The target is a DUF4031 domain-containing protein from Actinomycetes, possibly one domain of a longer chain.

Target sequence: MTLYIDPPNWPGHGRMWSHLVSDVSFEELHAGAAAIGCPPRAFDGDHYDIPAERYADAVAAGAVEVGSKELVQRLTAAGLRRPKGRPRA

The binder is a nanobody, numbered sequentially along its chain, and it starts as: QVQLVESGGGLVQAGGSLRLSCVVSGSNFDEDANGWYRQAPGKQRELVAAIAPSGVPYYVDSVKGRFTISKDNAKKTVYLQMNSLKPEDTADYFCNLVYNDKYYDEVWGQGTQVTVSS

Predicted starting complex, target first:
């Protein structure tokens, strides 16, 4: 089981955010996110939101750091990509 | 009721150093995550550094090698050591706390002003 995370470069609600994804299945994503301690409400379509303050613990728990472009490529290749309208903020 | 009180800001010459402190009360400090953000006039608040409950830090590129975030669990205090300060570092600096519960709720301090003169 390997989850992927991008750096916390995405602004939202006065904070900065990363995205945690699986390139295998949503079942893998939900299991891995729960093991990291992500709340279920952090799930948003095809990823979990991770605040910058928790990023280092996700990486320490085994999430693989990738760029946002690679993150989207992996989601697309797995058939898991769920874009949220255009353009995405 | 969690409270965060920042201190250590002030006026400093370019190339100088400051250490910011953020004293946290009313939380299980060991289990919470913390960050330092800054906001210059007319700009959006931006992340500077973060420290996970495990003590592992994260820094934005513009401060890597110059700033160090740390925490002292016994004093329930988060620090930001700022070295080699530049005029571009001038801002209000805010400490936050992100709870270890599953909601990612946060609390903010009132901020401390840092002014770097050239």
């Amino acid at each position: 089981m390997t989850l992927y995370i991008d750096p916390p470069n995405w602004p939202g609600h006065g904070r900065m955010w990363s995205h945690l994804v699986s390139d295998v299945s949503f079942e893998e994503l939900h299991a891995g996110a729960a093991a990291i301690g992500c709340p279920p409400r952090a799930f948003d379509g095809d990823h979990y939101d991770i605040p910058a303050e928790r990023y280092a613990d996700a990486v320490a728990a085994g999430a693989v750091e990738v760029g946002s472009k690679e993150l989207v490529q992996r989601l697309t290749a797995a058939g898991l990509r769920r874009p949220k309208g255009r353009p995405r903020a | 009721q969690v409270q965060l009180v920042e201190s250590g800001g002030g006026l400093v010459q370019a190339g100088g150093s400051l250490r910011l402190s953020c004293v946290v009360s009313g939380s299980n400090f060991d289990e919470d995550a913390n960050g330092w953000y800054r906001q210059a006039p007319g700009k959006q608040r931006e992340l500077v550094a973060a420290i996970a409950p495990s003590g592992v830090p994260y820094y934005v590129d513009s401060v890597k090698g110059r700033f160090t975030i740390s925490k002292d669990n016994a004093k329930k205090t988060v620090y930001l050591q700022m070295n080699s300060l530049k005029p571009e570092d001038t801002a209000d600096y805010f400490c936050n706390l992100v709870y270890n519960d599953k909601y990612y709720d946060e609390v903010w301090g009132q901020g401390t002003q840092v002014t770097v003169s050239s």

The site spans strands, loops and helices. Target E53 lies against binder A33, Y37, A50, N96 and V98. The nanobody's CDR2 loop meets target P8, Y55, A56 and D57, while CDR3 reaches target R15, P39, R41, P51 and R54.

Every structure here is modeled, and every verdict on binding is a prediction from those models rather than a measurement. Mutations are always in the binder, and each variant is made from and compared with the parent, the best design so far.

We begin in CDR1 with E31Y+D32Y, replacing two acids that only graze target R54. Binding is predicted to go down. The model finds no reliable placement for the variant. Two bulky rings may fit poorly here, or the lost negative charge may have helped attract the arginine.

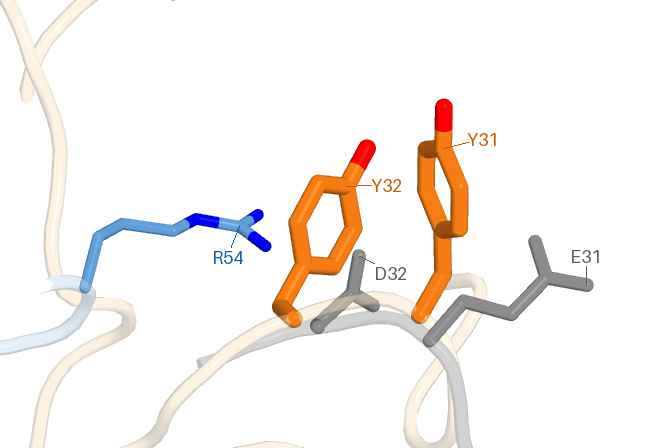
E31Y+D32Y overlaid on the parent's pose near target R54, with old side chains gray, new ones orange and target residues blue. The close-ups each come from a single predicted structure, whose polar contacts are dashed; the text goes by what most predictions agree on, which may be fewer bonds.

In A50V+K102F, the CDR2 alanine rests on target E53, and the CDR3 lysine brushes target P39 and R41. Binding to the target probably deteriorates. No convincing complex emerges. A branched valine could crowd E53, although the phenylalanine may equally be responsible.

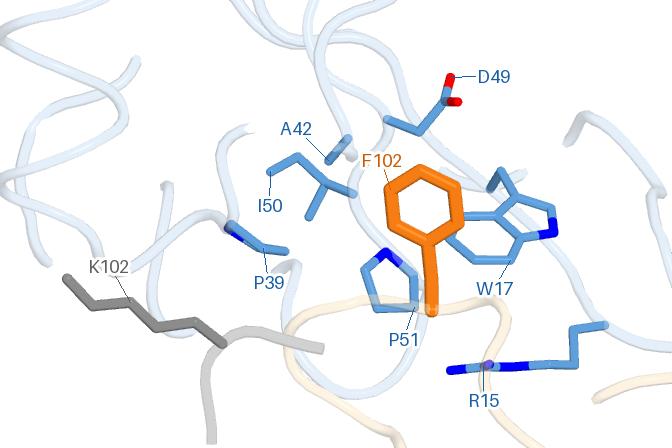
K102F overlaid on the parent's pose, with target residues including W17, P39 and P51.

Y99N+Y103W changes two CDR3 tyrosines: Y99 hydrogen-bonds to target R54 through its backbone, and Y103 lies against target R41. Relative to the parent, the pair seems to disfavor complex formation. The docking is uncertain. Asparagine keeps the same backbone groups, so the old contacts offer no simple explanation.

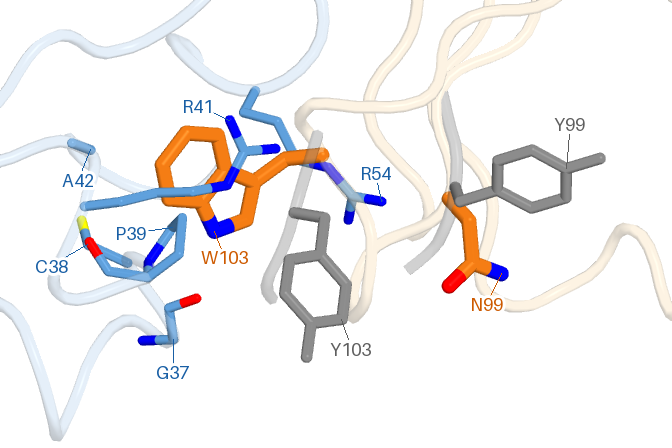
Y99N+Y103W overlaid on the parent's pose, near target P39, R41 and R54.

N100D+Y103I alters the asparagine that hydrogen-bonds to target R54, along with that same tyrosine on target R41. The prediction is a regression from the parent. Again there is no dependable pose. An acid near an arginine looks attractive on paper, but any benefit fails to show in this pairing.

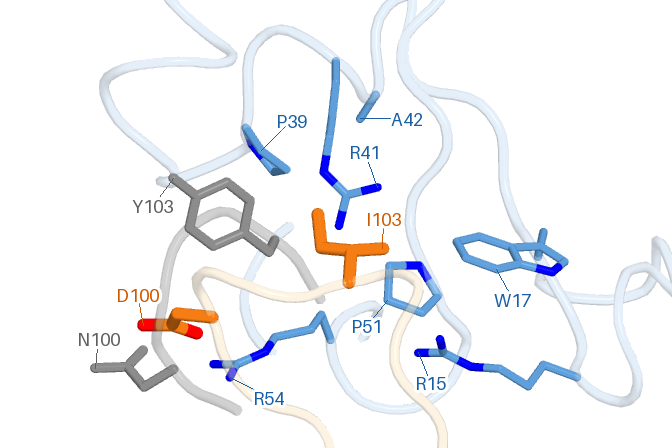
N100D+Y103I overlaid on the parent's pose, near target P39, R41 and R54.

Consider V56W+E106T. The CDR2 valine sits on target A56, and the CDR3 glutamate forms a salt bridge with target R15. This pair appears to favor binding in the model, and it becomes the parent. T106 hydrogen-bonds to R15 and lies against it, while W56 only skims target A56, D57 and A60. Binder N100 gains a hydrogen bond to the backbone of target G37, and Y99 loses its bond to target R54. The salt bridge seems dispensable, though we cannot divide the credit between the mutations.

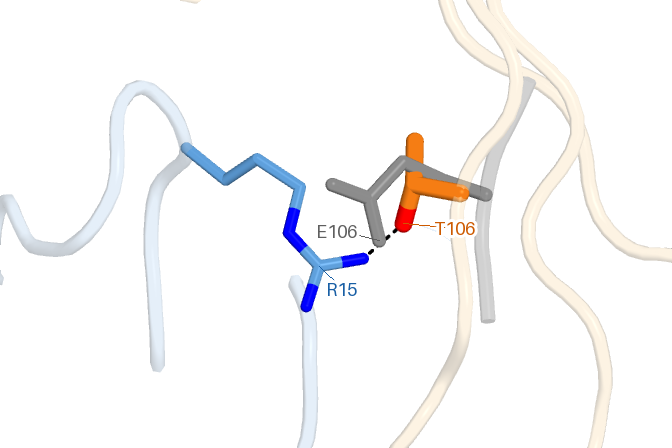
E106T beside target R15.

A33E+N96R puts charges at the center of the interface, where A33 touches target E53 and R54 and N96 hydrogen-bonds to target E53. Predicted binding goes down sharply. The variant cannot be placed with confidence. Each new charge has a potential partner nearby, but these longer side chains probably lack room, and E33 could also repel the target glutamate.

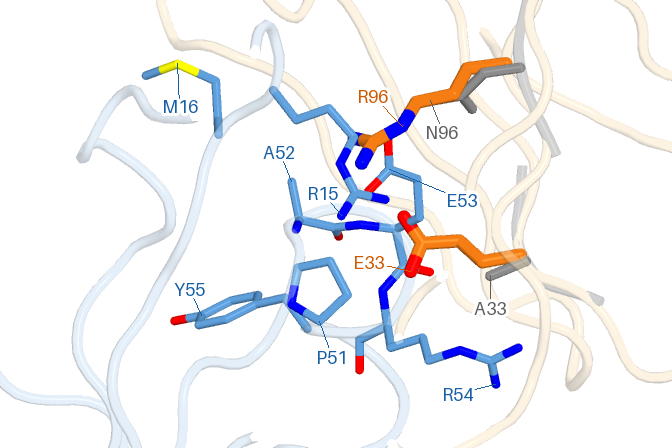
A33E+N96R overlaid on the parent's pose, around target R15, E53 and R54.

A33P+Y58F changes that alanine on target E53 and R54, together with the CDR2 tyrosine resting on target P8 and Y55. Binding probably deteriorates. The nanobody docks differently, with P33 on target G37 and P39, and F58 on target A35 and A61. Proline may distort CDR1, or the tyrosine hydroxyl may matter to the original arrangement.

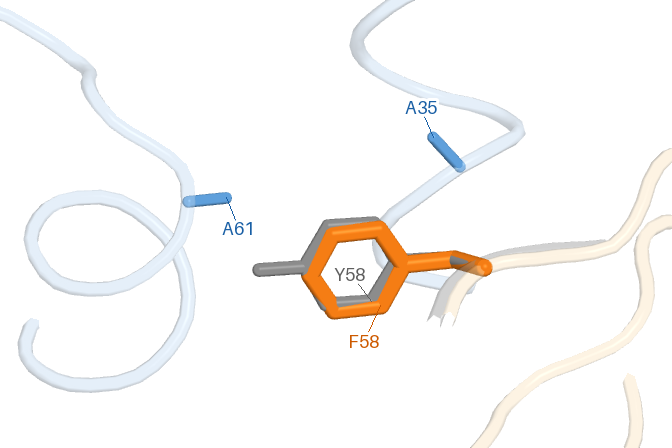
Y58F near target A35 and A61, with the parent laid onto the new pose.

In K102N+T106E, the lysine lightly touches target P39 and R41, and the threonine hydrogen-bonds to target R15. The pair is predicted to strongly disfavor complex formation. No trustworthy pose results. Since E106 is the starting residue, the size of the drop suggests that its effect depends on its companions, here W56 and N102.

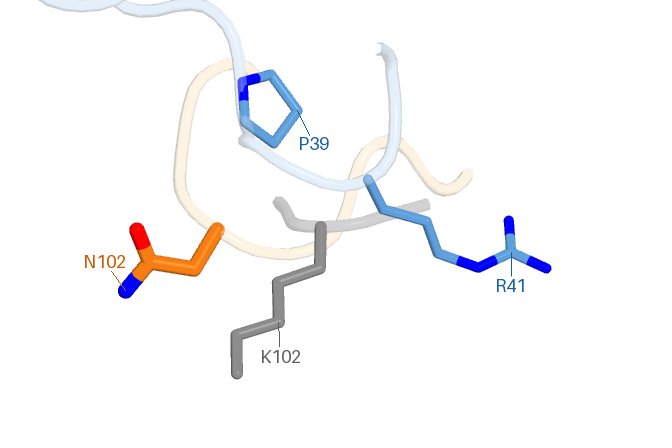
K102N overlaid on the parent's pose, beside target P39 and R41.

W56I+Y103E replaces the tryptophan skimming target A56, D57 and A60, and the tyrosine on target R41. The model predicts essentially no change, so the parent stays. I56 settles on target A56, and E103 makes a salt bridge with target R41. Either both substitutions are tolerated in this parent, or their effects cancel.

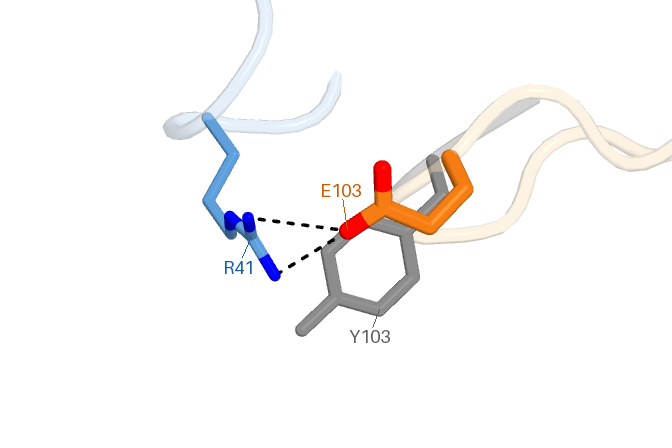
Y103E beside target R41.

I51M+Y58I lies wholly in CDR2, where I51 is marginally in contact with target E53 and Y58 leans on target P8 and Y55. Together they appear to disfavor binding. M51 remains peripheral, while I58 touches target A52 and Y55 but no longer P8. A flat ring may cover this proline and tyrosine better than a short branched chain does.

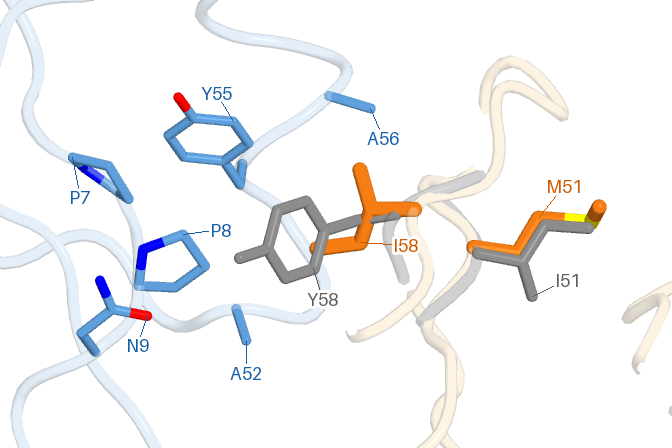
I51M+Y58I near target P8, A52 and Y55.

N96K+V98Y changes two neighbors of target E53: N96 hydrogen-bonds to it, and V98 presses against it while bonding through its backbone to target R54. Predicted binding falls steeply. The model settles on no reliable complex. As with arginine at 96, a complementary charge is not enough, plausibly because the space around E53 suits compact residues.

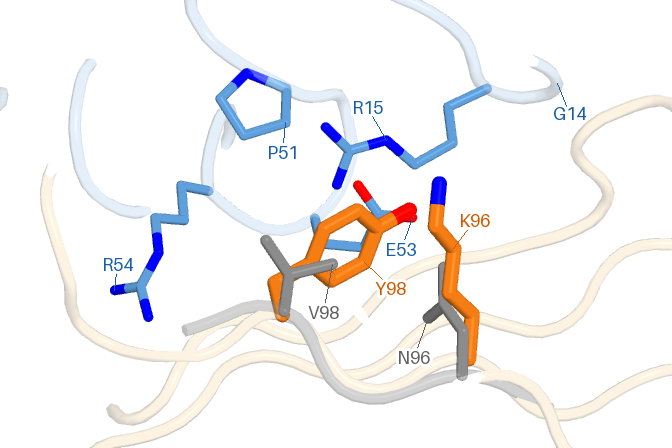
N96K+V98Y overlaid on the parent's pose, around target R15, E53 and R54.

In Y99P+K102N, both old residues are at the fringe, Y99 by target R54 and K102 by target P39 and R41. Binding probably improves, and this variant becomes the parent. P99 stays marginal, but N102 now lies against target R41. Binder Y103 leaves R41 to nestle among target W17, C38, P39, A42, P51 and R54, with a backbone hydrogen bond to target R15. Binder W56 closes onto target A56 and A60, while N100 loses its bond to G37 and its packing on R54.

Proline may reshape CDR3, and removing lysine may ease repulsion from R41. Notice that K102N also occurred in the much poorer K102N+T106E, so context matters.

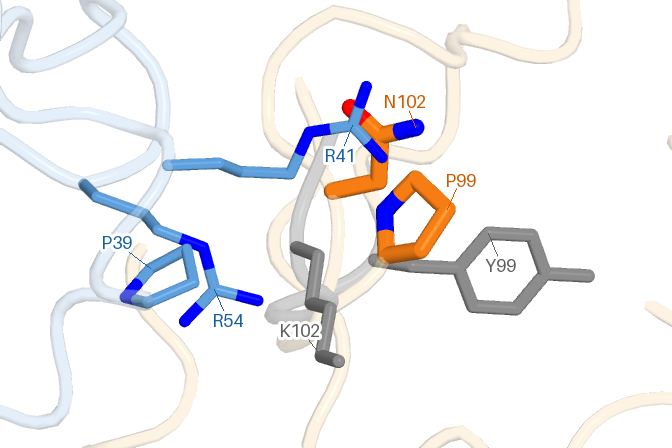
Y99P+K102N near target P39, R41 and R54.

V98P+Y104W alters the valine contacting target E53 and R54, and a tyrosine that now lies on target W17 and D49 and hydrogen-bonds to the latter. The pair seems to disfavor complex formation heavily. Its placement is unresolved. Proline constrains the backbone where it meets R54, and tryptophan lacks the hydroxyl suited to D49, so either could be costly.

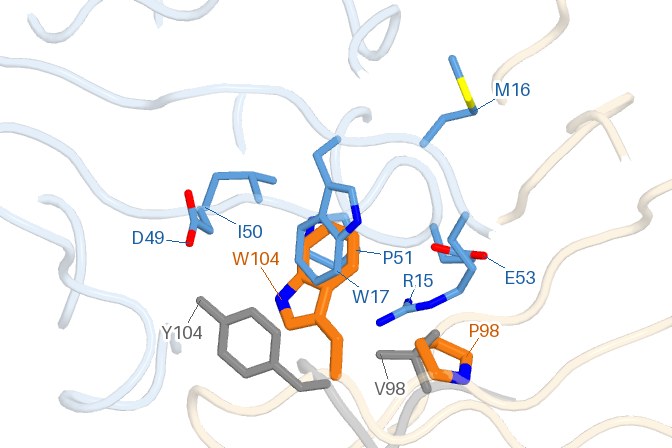
V98P+Y104W overlaid on the parent's pose, near target W17, D49 and E53.

Y58W+N100I enlarges the ring on target P8 and Y55 and replaces an asparagine that just reaches target G37, P39 and R54. The prediction is a large regression. The binder shifts to another pose, with W58 on target M1, L3, A31, G32 and A35, and I100 on target P40 and R41, bonding backbone to backbone with R41. These new contacts apparently cannot make up for the original fit.

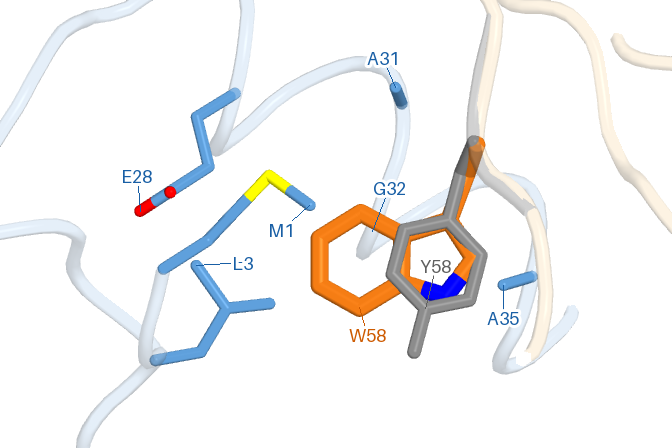
Y58W near target M1, L3, A31 and A35, with the parent laid onto the new pose.

In D101K+Y103D, the aspartate sits loosely by target P39 and R41, while the tyrosine fills the patch around target W17, P39 and P51. The pair appears to disfavor binding severely. K101 makes no stable contact, and D103 only grazes P39. Binder N102 also loses target R41, and Y104 loses target D49. An acid at 103 was tolerated when that position faced R41, but it probably cannot replace a ring in this largely nonpolar patch.

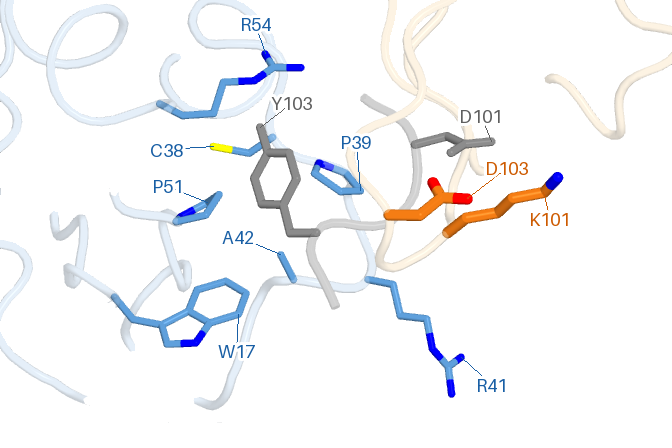
D101K+Y103D near target W17, P39, R41 and P51.

I51V+Y103S trims both the isoleucine at the edge of target E53 and that same well-surrounded tyrosine. Computed binding goes down markedly. V51 remains peripheral, and S103 scarcely reaches target R41. Binder Y104 moves from target D49 to P39 and P51, and T106 loses its hydrogen bond to target R15. The loop seems to compensate, inadequately, for the missing ring.

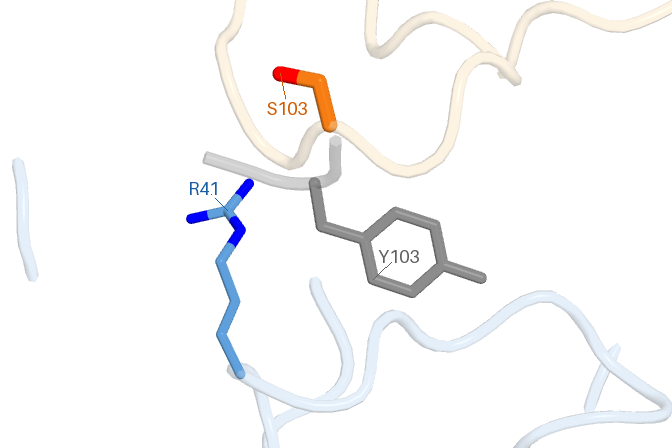
Y103S near target R41, with the parent laid onto the new pose.

A50P+S54D changes the alanine against target E53 and the serine that hydrogen-bonds to target D57. Binding probably deteriorates a great deal. No credible docking is found. Aspartate would face another acid, and proline could disrupt the strand leading into CDR2.

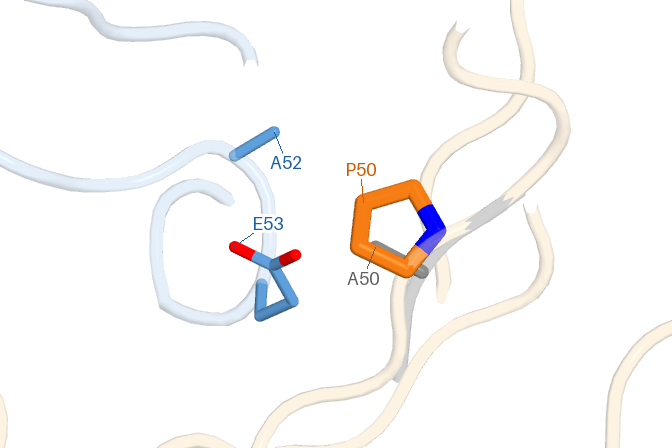
A50P overlaid on the parent's pose, beside target A52 and E53.

N100P+D101S replaces two loosely engaged residues, N100 near target G37, P39 and R54, and D101 near target P39 and R41. Relative to the parent, it seems to favor complex formation, and it is carried forward. Both new residues touch the same partners just as lightly, and T106 loses its hydrogen bond to target R15. The contacts do not explain the gain, though a second proline might help hold CDR3 in shape.

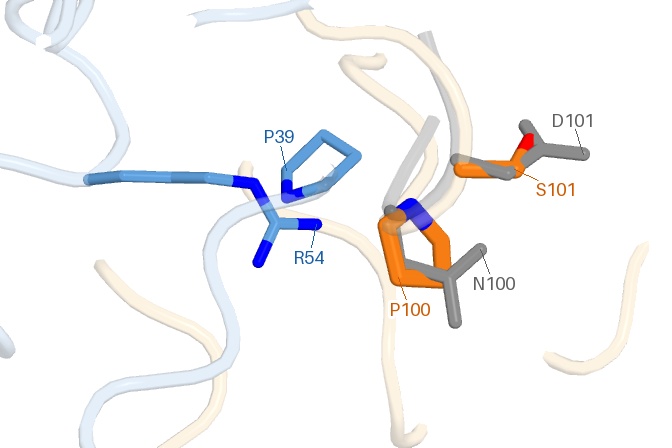
N100P+D101S near target P39 and R54.

This last variant is the best overall, carrying V56W+Y99P+N100P+D101S+K102N+E106T. It is predicted to bind far better than the starting design, with moderate confidence in the modeled interface.

Final sequence: QVQLVESGGGLVQAGGSLRLSCVVSGSNFDEDANGWYRQAPGKQRELVAAIAPSGWPYYVDSVKGRFTISKDNAKKTVYLQMNSLKPEDTADYFCNLVPPSNYYDTVWGQGTQVTVSS

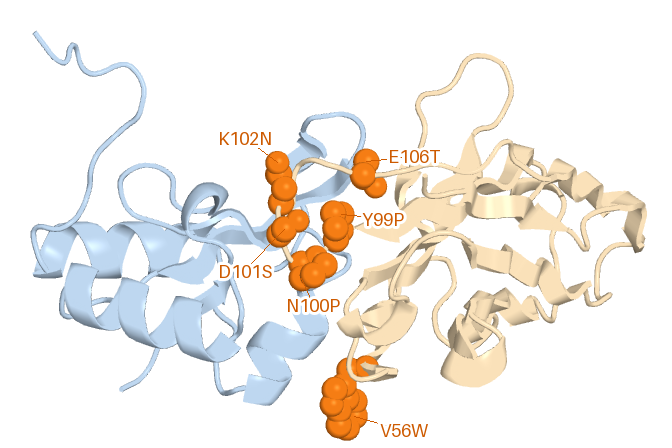
The whole final complex, with the target pale blue, the binder pale orange and side chains that differ from the start as orange spheres.

What does this target want? The predictions favor a close fit around target E53, with hydrogen bonds from binder Y37 and N96 and compact residues at 33, 50 and 98. Target R54 takes backbone hydrogen bonds from binder E31 and V98, and target D57 pairs with the neutral hydroxyl of S54. Rings cover the flanks: binder Y58 on target P8 and Y55, W56 on target A56 and A60, Y103 among target W17, P39 and P51, and Y104 on target W17 and D49. Binder L47 covers target M16 and A52.

At the tip of CDR3, the predictions favor prolines at 99 and 100 followed by small, neutral polar residues, and threonine suffices at 106 beside target R15. They argue against bulky or charged additions around target E53, an acid facing target D57, replacing Y58, and shrinking Y103 once it occupies its patch. Because every variant changes two residues, these preferences are inferred from combinations, and no single mutation's effect is established.